The target is a B3/B4 tRNA-binding domain-containing protein from Streptomyces, and the binder is a nanobody. All structures and binding outcomes here are computed predictions, not laboratory measurements.

Target sequence: MTQPGVGPSVPTLLGRQPRPPAHTGFDRLAVVVAAPDMKRLELAVDDRRGKLAEAAEYARENAKCYSDWFTRNGHASPLAGQLRAVADGRPLRGPAPVRALLHCELSHGVLMGVQDFDAVRGPVRVEYAAAGDEFAGFRSTVTCGAGEPVLRDDAGIFASVFQGPDARTGITRDTERLLFLVFDAPGLSPERFEAAVHDVSALLDEAGGAPRAERVDLA

Starting nanobody: QVQLQESGGGLVQAGGSLRLSCAASGSTDSINATGWYRQAPGKEREQVAGITRSGSTNYADSVKGRFTISRDNDTVYLQMNSLKPEDTAVYYCAAFFQYGSHIWSLFAYWGQGTQVTVSS

Co-folded model of the target and the binder:
Amino acid sequence: MTQPGVGPSVPTLLGRQPRPPAHTGFDRLAVVVAAPDMKRLELAVDDRRGKLAEAAEYARENAKCYSDWFTRNGHASPLAGQLRAVADGRPLRGPAPVRALLHCELSHGVLMGVQDFDAVRGPVRVEYAAAGDEFAGFRSTVTCGAGEPVLRDDAGIFASVFQGPDARTGITRDTERLLFLVFDAPGLSPERFEAAVHDVSALLDEAGGAPRAERVDLA
Amino acid sequence: QVQLQESGGGLVQAGGSLRLSCAASGSTDSINATGWYRQAPGKEREQVAGITRSGSTNYADSVKGRFTISRDNDTVYLQMNSLKPEDTAVYYCAAFFQYGSHIWSLFAYWGQGTQVTVSS
Repeated sequence: MTQPGVGPSVPTLLGRQPRPPAHTGFDRLAVVVAAPDMKRLELAVDDRRGKLAEAAEYARENAKCYSDWFTRNGHASPLAGQLRAVADGRPLRGPAPVRALLHCELSHGVLMGVQDFDAVRGPVRVEYAAAGDEFAGFRSTVTCGAGEPVLRDDAGIFASVFQGPDARTGITRDTERLLFLVFDAPGLSPERFEAAVHDVSALLDEAGGAPRAERVDLA
Repeated sequence: QVQLQESGGGLVQAGGSLRLSCAASGSTDSINATGWYRQAPGKEREQVAGITRSGSTNYADSVKGRFTISRDNDTVYLQMNSLKPEDTAVYYCAAFFQYGSHIWSLFAYWGQGTQVTVSS
């Protein structure tokens, strides 16, 4: 049994006093930090392989909240494409942290991310960008639109909710502590959001990761 | 599942040239972008050049016109011309994988680095 409180610290979500813009804002962010054994994580994900088909209708229903949110802001939600791939029988691929991310988010239809916690500098802040704000993406500079929801640490913007993470905080072979991000979309019920956060924590706990979670209300 | 091996670093006089190589092995068909980064002592690691799967390239302003990134199969090259003492750094190859169209599934593979030293 994994003991709570022996794992990594989760920084308090702090930032400027944001007022969520009407079209870009969202209600809640959860973060889960864990240091799992990567082989155990791989096995735990593999044991859950059949559950995606059982969850497909439930996940599609929830994913609509994200499609609506992204589309009215000029972006395509990544969930629809991934849910179609799973429905067609495609296996989850990638390193254990990526497969864990994909499993949890596709089981729930709830948008998530996974970053290298040790690459994040200081508290994670949710902010809304000014038009033209930039960060270093993995291929090129990413430019944000006005009101775009972003994540910031002491080194700068490290992710856009709509456009993905920067190169600096990407997970690597040497990553020991995972930072899972769970984004609540407008229209998703609090119960369904919490079910997703719980499953992330349970999976990471099974992998010996001693997960710790924090939540911040943004509305 | 991807290993990166850099080579081609060394000592060179200012104005000279070097060609760095980054050989990728393993599950390389999934790589979305590859880049060269550098880190001088006491400084943050910075992007130098990048190349996407489709062949699009980008460069830091400090190296435009002097450096060229290219790819041949699973090897990415950085041709460095007109080298200056300020180009002295450890140069790292990085390969980035994004599973499917999922913008939050980014995984990075980093090489061990190769030293480039430019003497005046």

Both chains are numbered sequentially, without an antibody numbering scheme. The site on the target combines a helical flank (P78, Q82, V98, L102, E105), a largely nonpolar patch of strands (G113, A159, F183), and loops carrying P95, F138, P165 and I171 to R173. The starting nanobody, our first working design, engages it mainly through CDR3.

## Trial 1: F96A and Y109R

Together, F96A and Y109R are predicted to weaken binding. Binder F96 rests against target F138 and A167, whereas alanine reaches only F138. At binder position 109, a tyrosine that grazes target R173 becomes an arginine pressed against it, bringing like charges together. Lost packing and repulsion are both plausible causes.

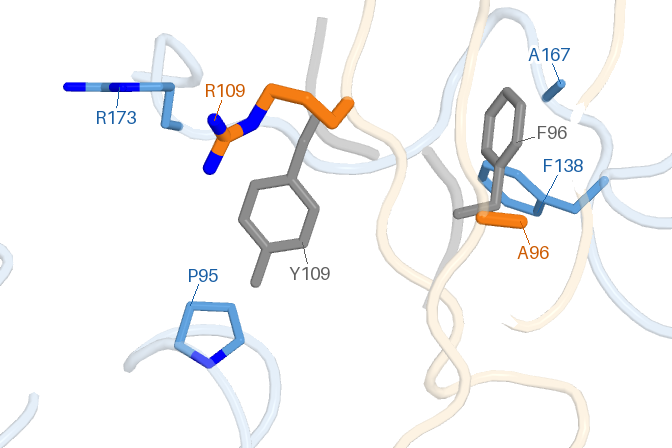
F96A and Y109R, with old side chains in gray, new ones in orange, and target P95, F138, A167 and R173 in blue. The close-ups each come from a single predicted structure, whose polar contacts are dashed; the text counts only contacts that most of the models share.

## Trial 2: S105Y and L106F

Predicted affinity falls with S105Y and L106F. The small serine only brushes the helical flank, while tyrosine contacts target Q82, L101 and L102 and hydrogen-bonds to E105. Binder H102, however, loses its packing against target L102 and E105, suggesting competition for space. The new phenylalanine keeps target F138 but trades P165 for R139.

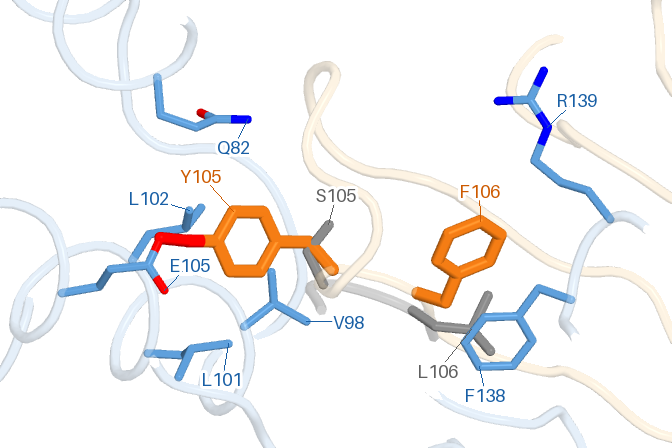
S105Y and L106F beside target Q82, L102, E105, F138 and R139.

## Trial 3: I103P and S105A

The replacements I103P and S105A are expected to enhance affinity, and both enter the working design. The isoleucine lies against target Q163 and G164, whereas proline meets target P78. Alanine, like the serine before it, only skims target V98 and L101, and now L102 too. Proline may steady the CDR3 backbone, and a methyl group may suit these aliphatic neighbours better than a hydroxyl, but their contributions cannot be separated.

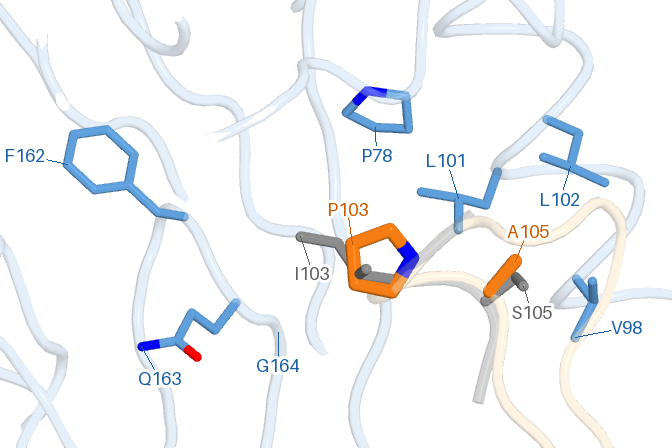
I103P and S105A with target P78, V98, L101, L102, Q163 and G164.

## Trial 4: H102N

H102N leaves predicted affinity about the same, so histidine stays. Asparagine preserves the contact with target P78 and the hydrogen bond to target E105. Nearby, binder S101 gains a hydrogen bond to the target's P78 backbone, while binder W104 loses its bond to the target's V161 backbone. These exchanges may roughly cancel.

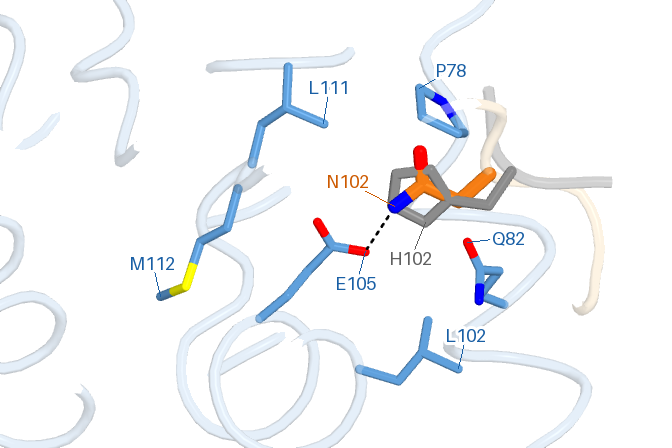
H102N among target P78, Q82, E105 and M112.

## Trial 5: T52K and Y99G

The design carrying T52K and Y99G is inferior by the score. In CDR2, lysine puts a positive charge near target R139, which the threonine scarcely reaches. In CDR3, glycine removes a ring that lies along target R93, G94, P95 and V98, offering instead a backbone hydrogen bond to Q82. Repulsion, lost surface or a floppier loop could each contribute.

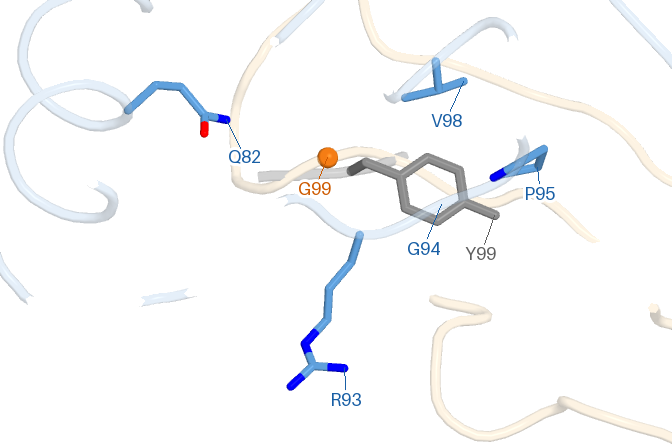
Y99G with target Q82, R93, G94, P95 and V98.

## Trial 6: F96P and G100V

With F96P and G100V, predicted affinity falls sharply. Proline retains contact with target F138 but loses A167. Valine keeps the glycine's backbone hydrogen bond to target Q82 and adds contact with R90. Farther away, binder N58 lets go of target R139 and S140. Both replacements restrict the backbone, so a distorted CDR3 may be shifting how the nanobody sits.

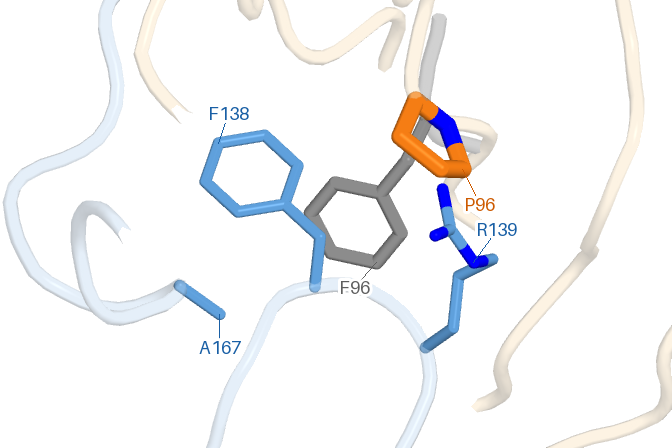
F96P near target F138, R139 and A167.

## Trial 7: H102N, W104F and L106V

Combining H102N, W104F and L106V makes little difference to predicted binding, and none is carried forward. Phenylalanine occupies the tryptophan's pocket among target G113, A159, G164, P165 and F183, although it gives up M112, Q115 and the hydrogen bond to V161. Asparagine keeps the bond to target E105 and adds another to the M112 backbone, while valine covers target F138 and P165 as leucine does. A smaller ring seems tolerable in this company.

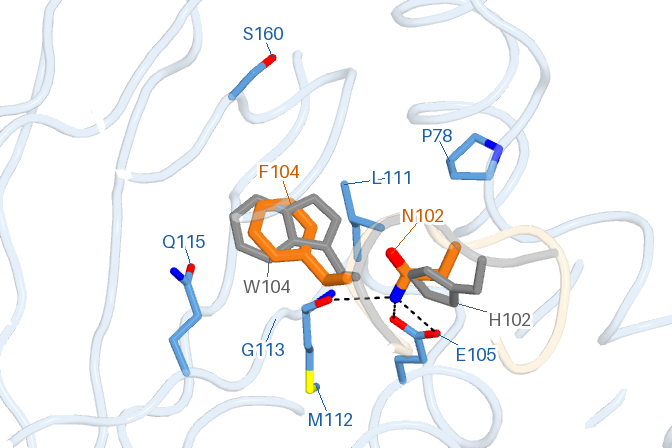
W104F and H102N with target P78, E105, M112, G113 and S160.

## Trial 8: W104Y

On its own, W104Y is expected to reduce affinity. Tyrosine holds the core of the same pocket, hydrogen-bonding to the target backbone at S160 instead of V161. It no longer reaches target M112 or Q115, and binder G100 loses its backbone bond to target Q82. In this version of the loop, the smaller ring probably fills the pocket less well.

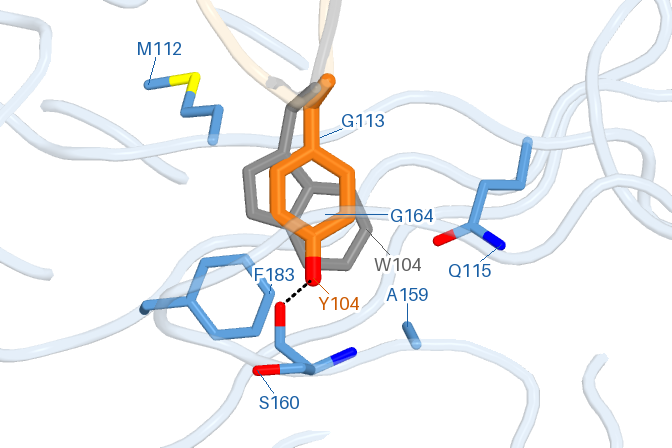
W104Y amid target M112, G113, Q115, A159, S160 and F183.

## Trial 9: F96V, Y99I and A105W

F96V, Y99I and A105W are together predicted to weaken binding greatly. Valine loses the phenylalanine's contact with target A167, and isoleucine makes only glancing contacts where tyrosine covers the target's R93 to P95 loop. Tryptophan reaches target Q82, L102 and E105, far more than alanine does, but this bulk either fails to compensate or adds strain of its own.

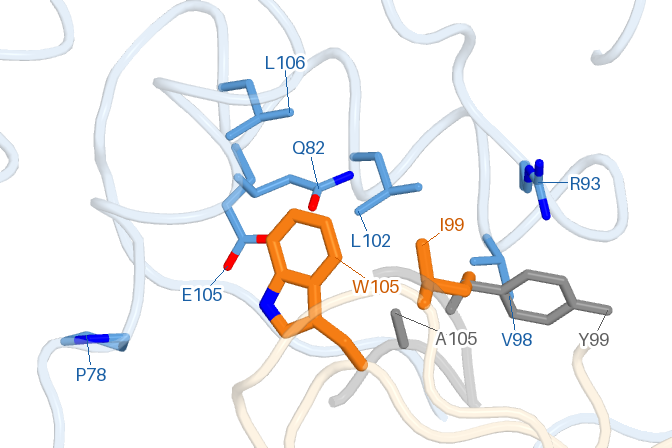
Y99I and A105W alongside target Q82, R93, V98, L102 and E105.

## Trial 10: Q98L, H102N and W104Y

Predicted affinity rises with Q98L, H102N and W104Y, and all three join the working design. Leucine, like glutamine, lies against target F138, but offers that ring a wholly nonpolar partner. Asparagine keeps the hydrogen bond to target E105 and adds one to the M112 backbone. Tyrosine again bonds to the target's S160 backbone, this time retaining Q115, and binder S101 gains hydrogen bonds to target P78 and Q82.

Since H102N alone is neutral and W104Y alone unfavorable, it is tempting to credit Q98L. That replacement is not tested alone, though, and the three may instead cooperate to reseat the loop.

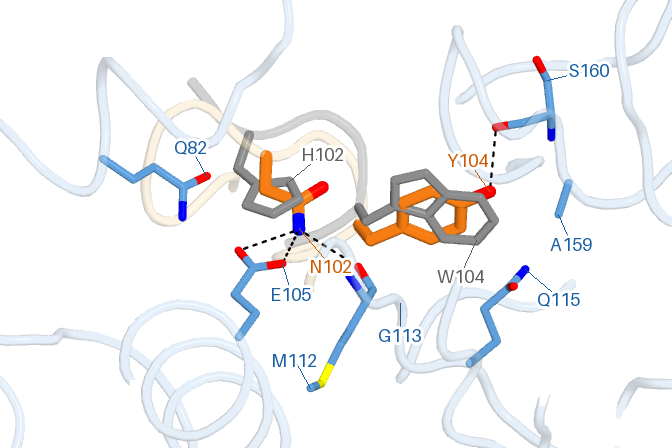
W104Y and H102N with target Q82, E105, M112, Q115 and S160.

## Trial 11: S101D

S101D is inferior to the working design by the score. The serine hydrogen-bonds to target Q82 and the P78 backbone, whereas aspartate hardly engages either. Next door, binder N102 loses its bond to target M112. A likely explanation is that a hydroxyl can donate a hydrogen bond to a backbone carbonyl, which a carboxylate cannot.

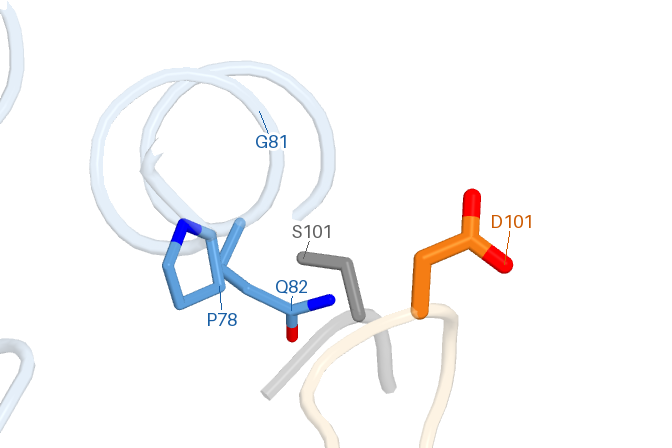
S101D next to target P78, G81 and Q82.

## Trial 12: G100S

Predicted affinity holds roughly steady with G100S, and glycine remains. Where glycine only grazes target Q82, serine hydrogen-bonds to it and also reaches target L102. Meanwhile, binder S101 and P103 lose their packing against target P78, and S101 loses its backbone bond to target Q82. The loop appears to exchange one grip for another.

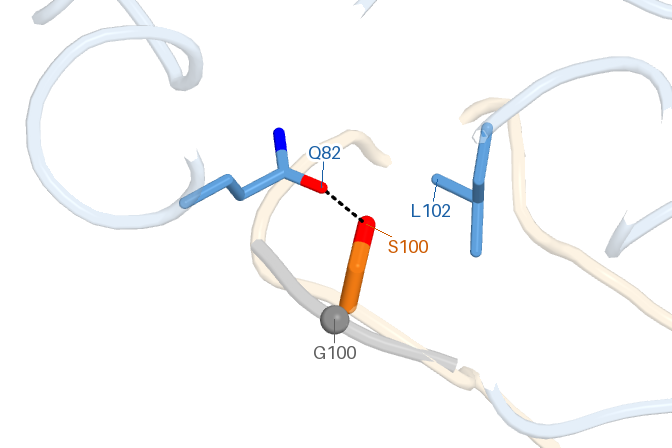
G100S with target Q82 and L102.

## Trial 13: F107L

F107L is predicted to strengthen binding and becomes part of the working design. Both side chains nestle against target P95, I171, T172 and R173, so the contacts do not explain the gain. The smaller leucine may simply fit between these loops with less strain.

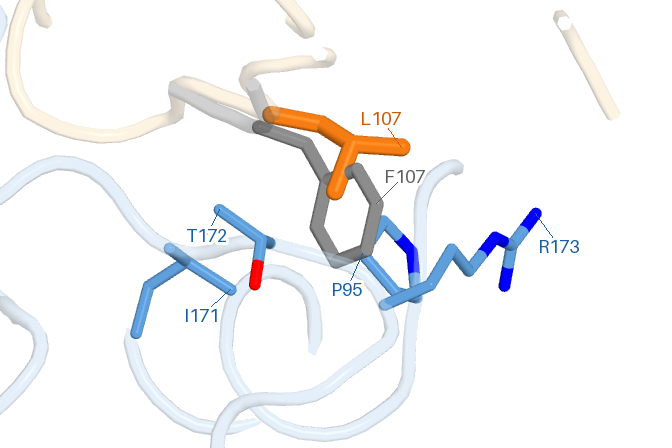
F107L among target P95, I171, T172 and R173.

## Trial 14: A105I

A105I is expected to reduce affinity substantially. Alanine now sits against target L102, and isoleucine extends that contact to V98 and L101. Yet in the binder's framework, Y37 loses its hydrogen bonds to the target backbone at G137 and F138, and binder Q47 loses contact with target S140. The branched side chain may act as a wedge, gaining local contact while lifting the nanobody elsewhere. That would also fit the unfavorable combinations with tyrosine or tryptophan here.

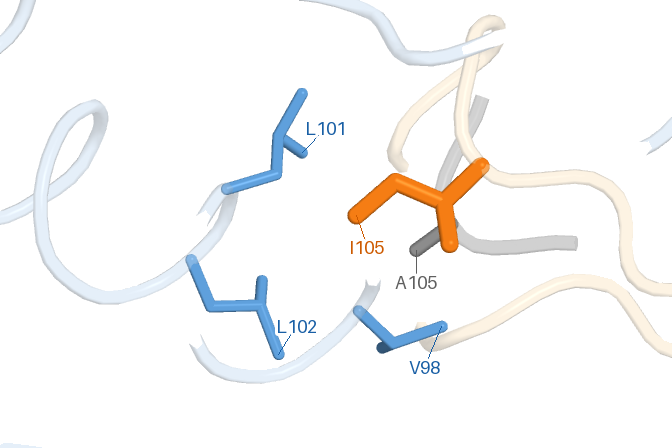
A105I facing target V98, L101 and L102.

## Trial 15: F96Y and L106G

The pair F96Y and L106G is far inferior by the score. Tyrosine keeps target F138 but loses A167, as every other replacement of binder F96 does. Glycine removes the leucine's contact with target F138, and binder L98 and P103 also come away from that ring. The hydrophobic cluster around it seems to unravel, though either replacement could be responsible.

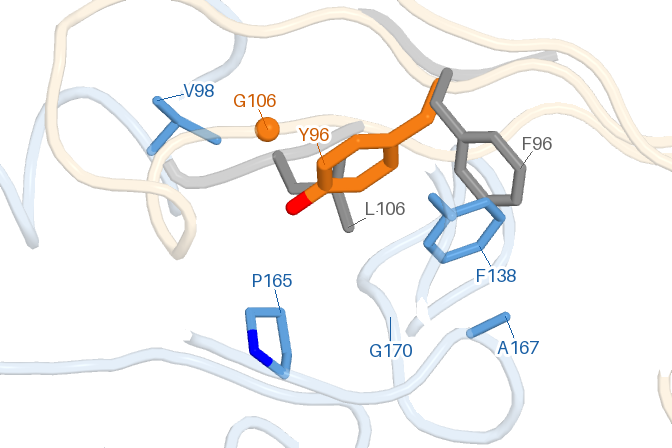
F96Y and L106G near target F138, P165 and A167.

## Trial 16: Y104F

Y104F leaves predicted binding essentially unchanged, so tyrosine is retained. Phenylalanine meets the same target residues, G113, Q115, A159, G164, P165 and F183, without the hydrogen bond to S160. The ring apparently does most of the work, perhaps because that bond only repays the cost of removing the hydroxyl from water.

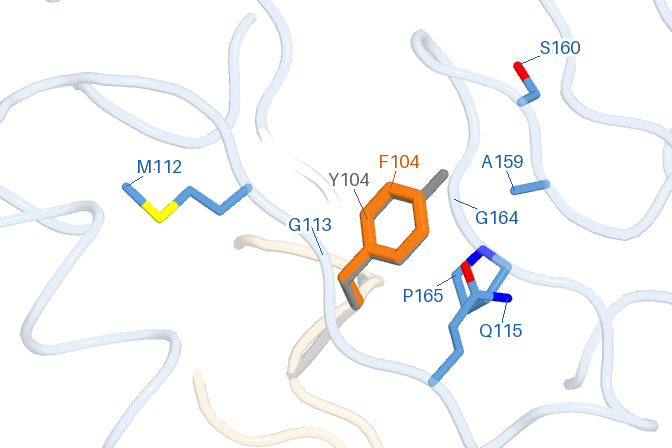
Y104F with target G113, Q115, A159, S160, G164 and P165.

## The final design

The best design is the one from trial 13, carrying Q98L, H102N, I103P, W104Y, S105A and F107L. It is far superior to the start by the score, and its interface is modelled with confidence.

Final sequence: QVQLQESGGGLVQAGGSLRLSCAASGSTDSINATGWYRQAPGKEREQVAGITRSGSTNYADSVKGRFTISRDNDTVYLQMNSLKPEDTAVYYCAAFFLYGSNPYALLAYWGQGTQVTVSS

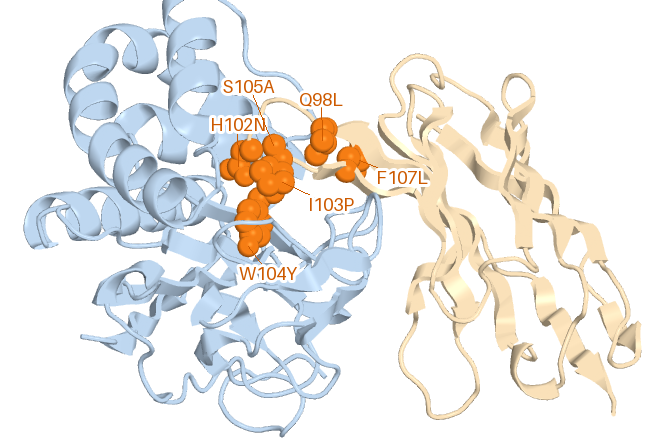
The final complex, with the target in pale blue, the binder in pale orange and the side chains that differ from the start as orange spheres.

## What this target wants

The predictions favor an aromatic anchor at binder position 104, over target G113, A159 and F183. Tyrosine and phenylalanine serve about equally in the final loop, although ring preference depends on the neighbouring residues. They also favor a nonpolar collar of binder F96, L98, P103 and L106 around target F138, with binder Y99 along the target's R93 to P95 loop and leucine at binder 107 against target I171 to R173.

Toward the helical flank, the favored binder residues are compact: serine at 101 bonding to target P78 and Q82, a hydrogen-bond donor such as asparagine at 102 facing target E105, and alanine at 105. Hydrogen bonds from binder Y37, Q47 and N58 to target residues 137 to 141, and from binder A108 and Y109 to target I171 and R173, complete the modelled interface.

The clearest things to avoid are bulk at binder 105 and aspartate at 101. On evidence from combined replacements only, the predictions also disfavor replacing binder F96 or Y99, stripping the side chain from 106, and placing positive charge beside target R139 or R173.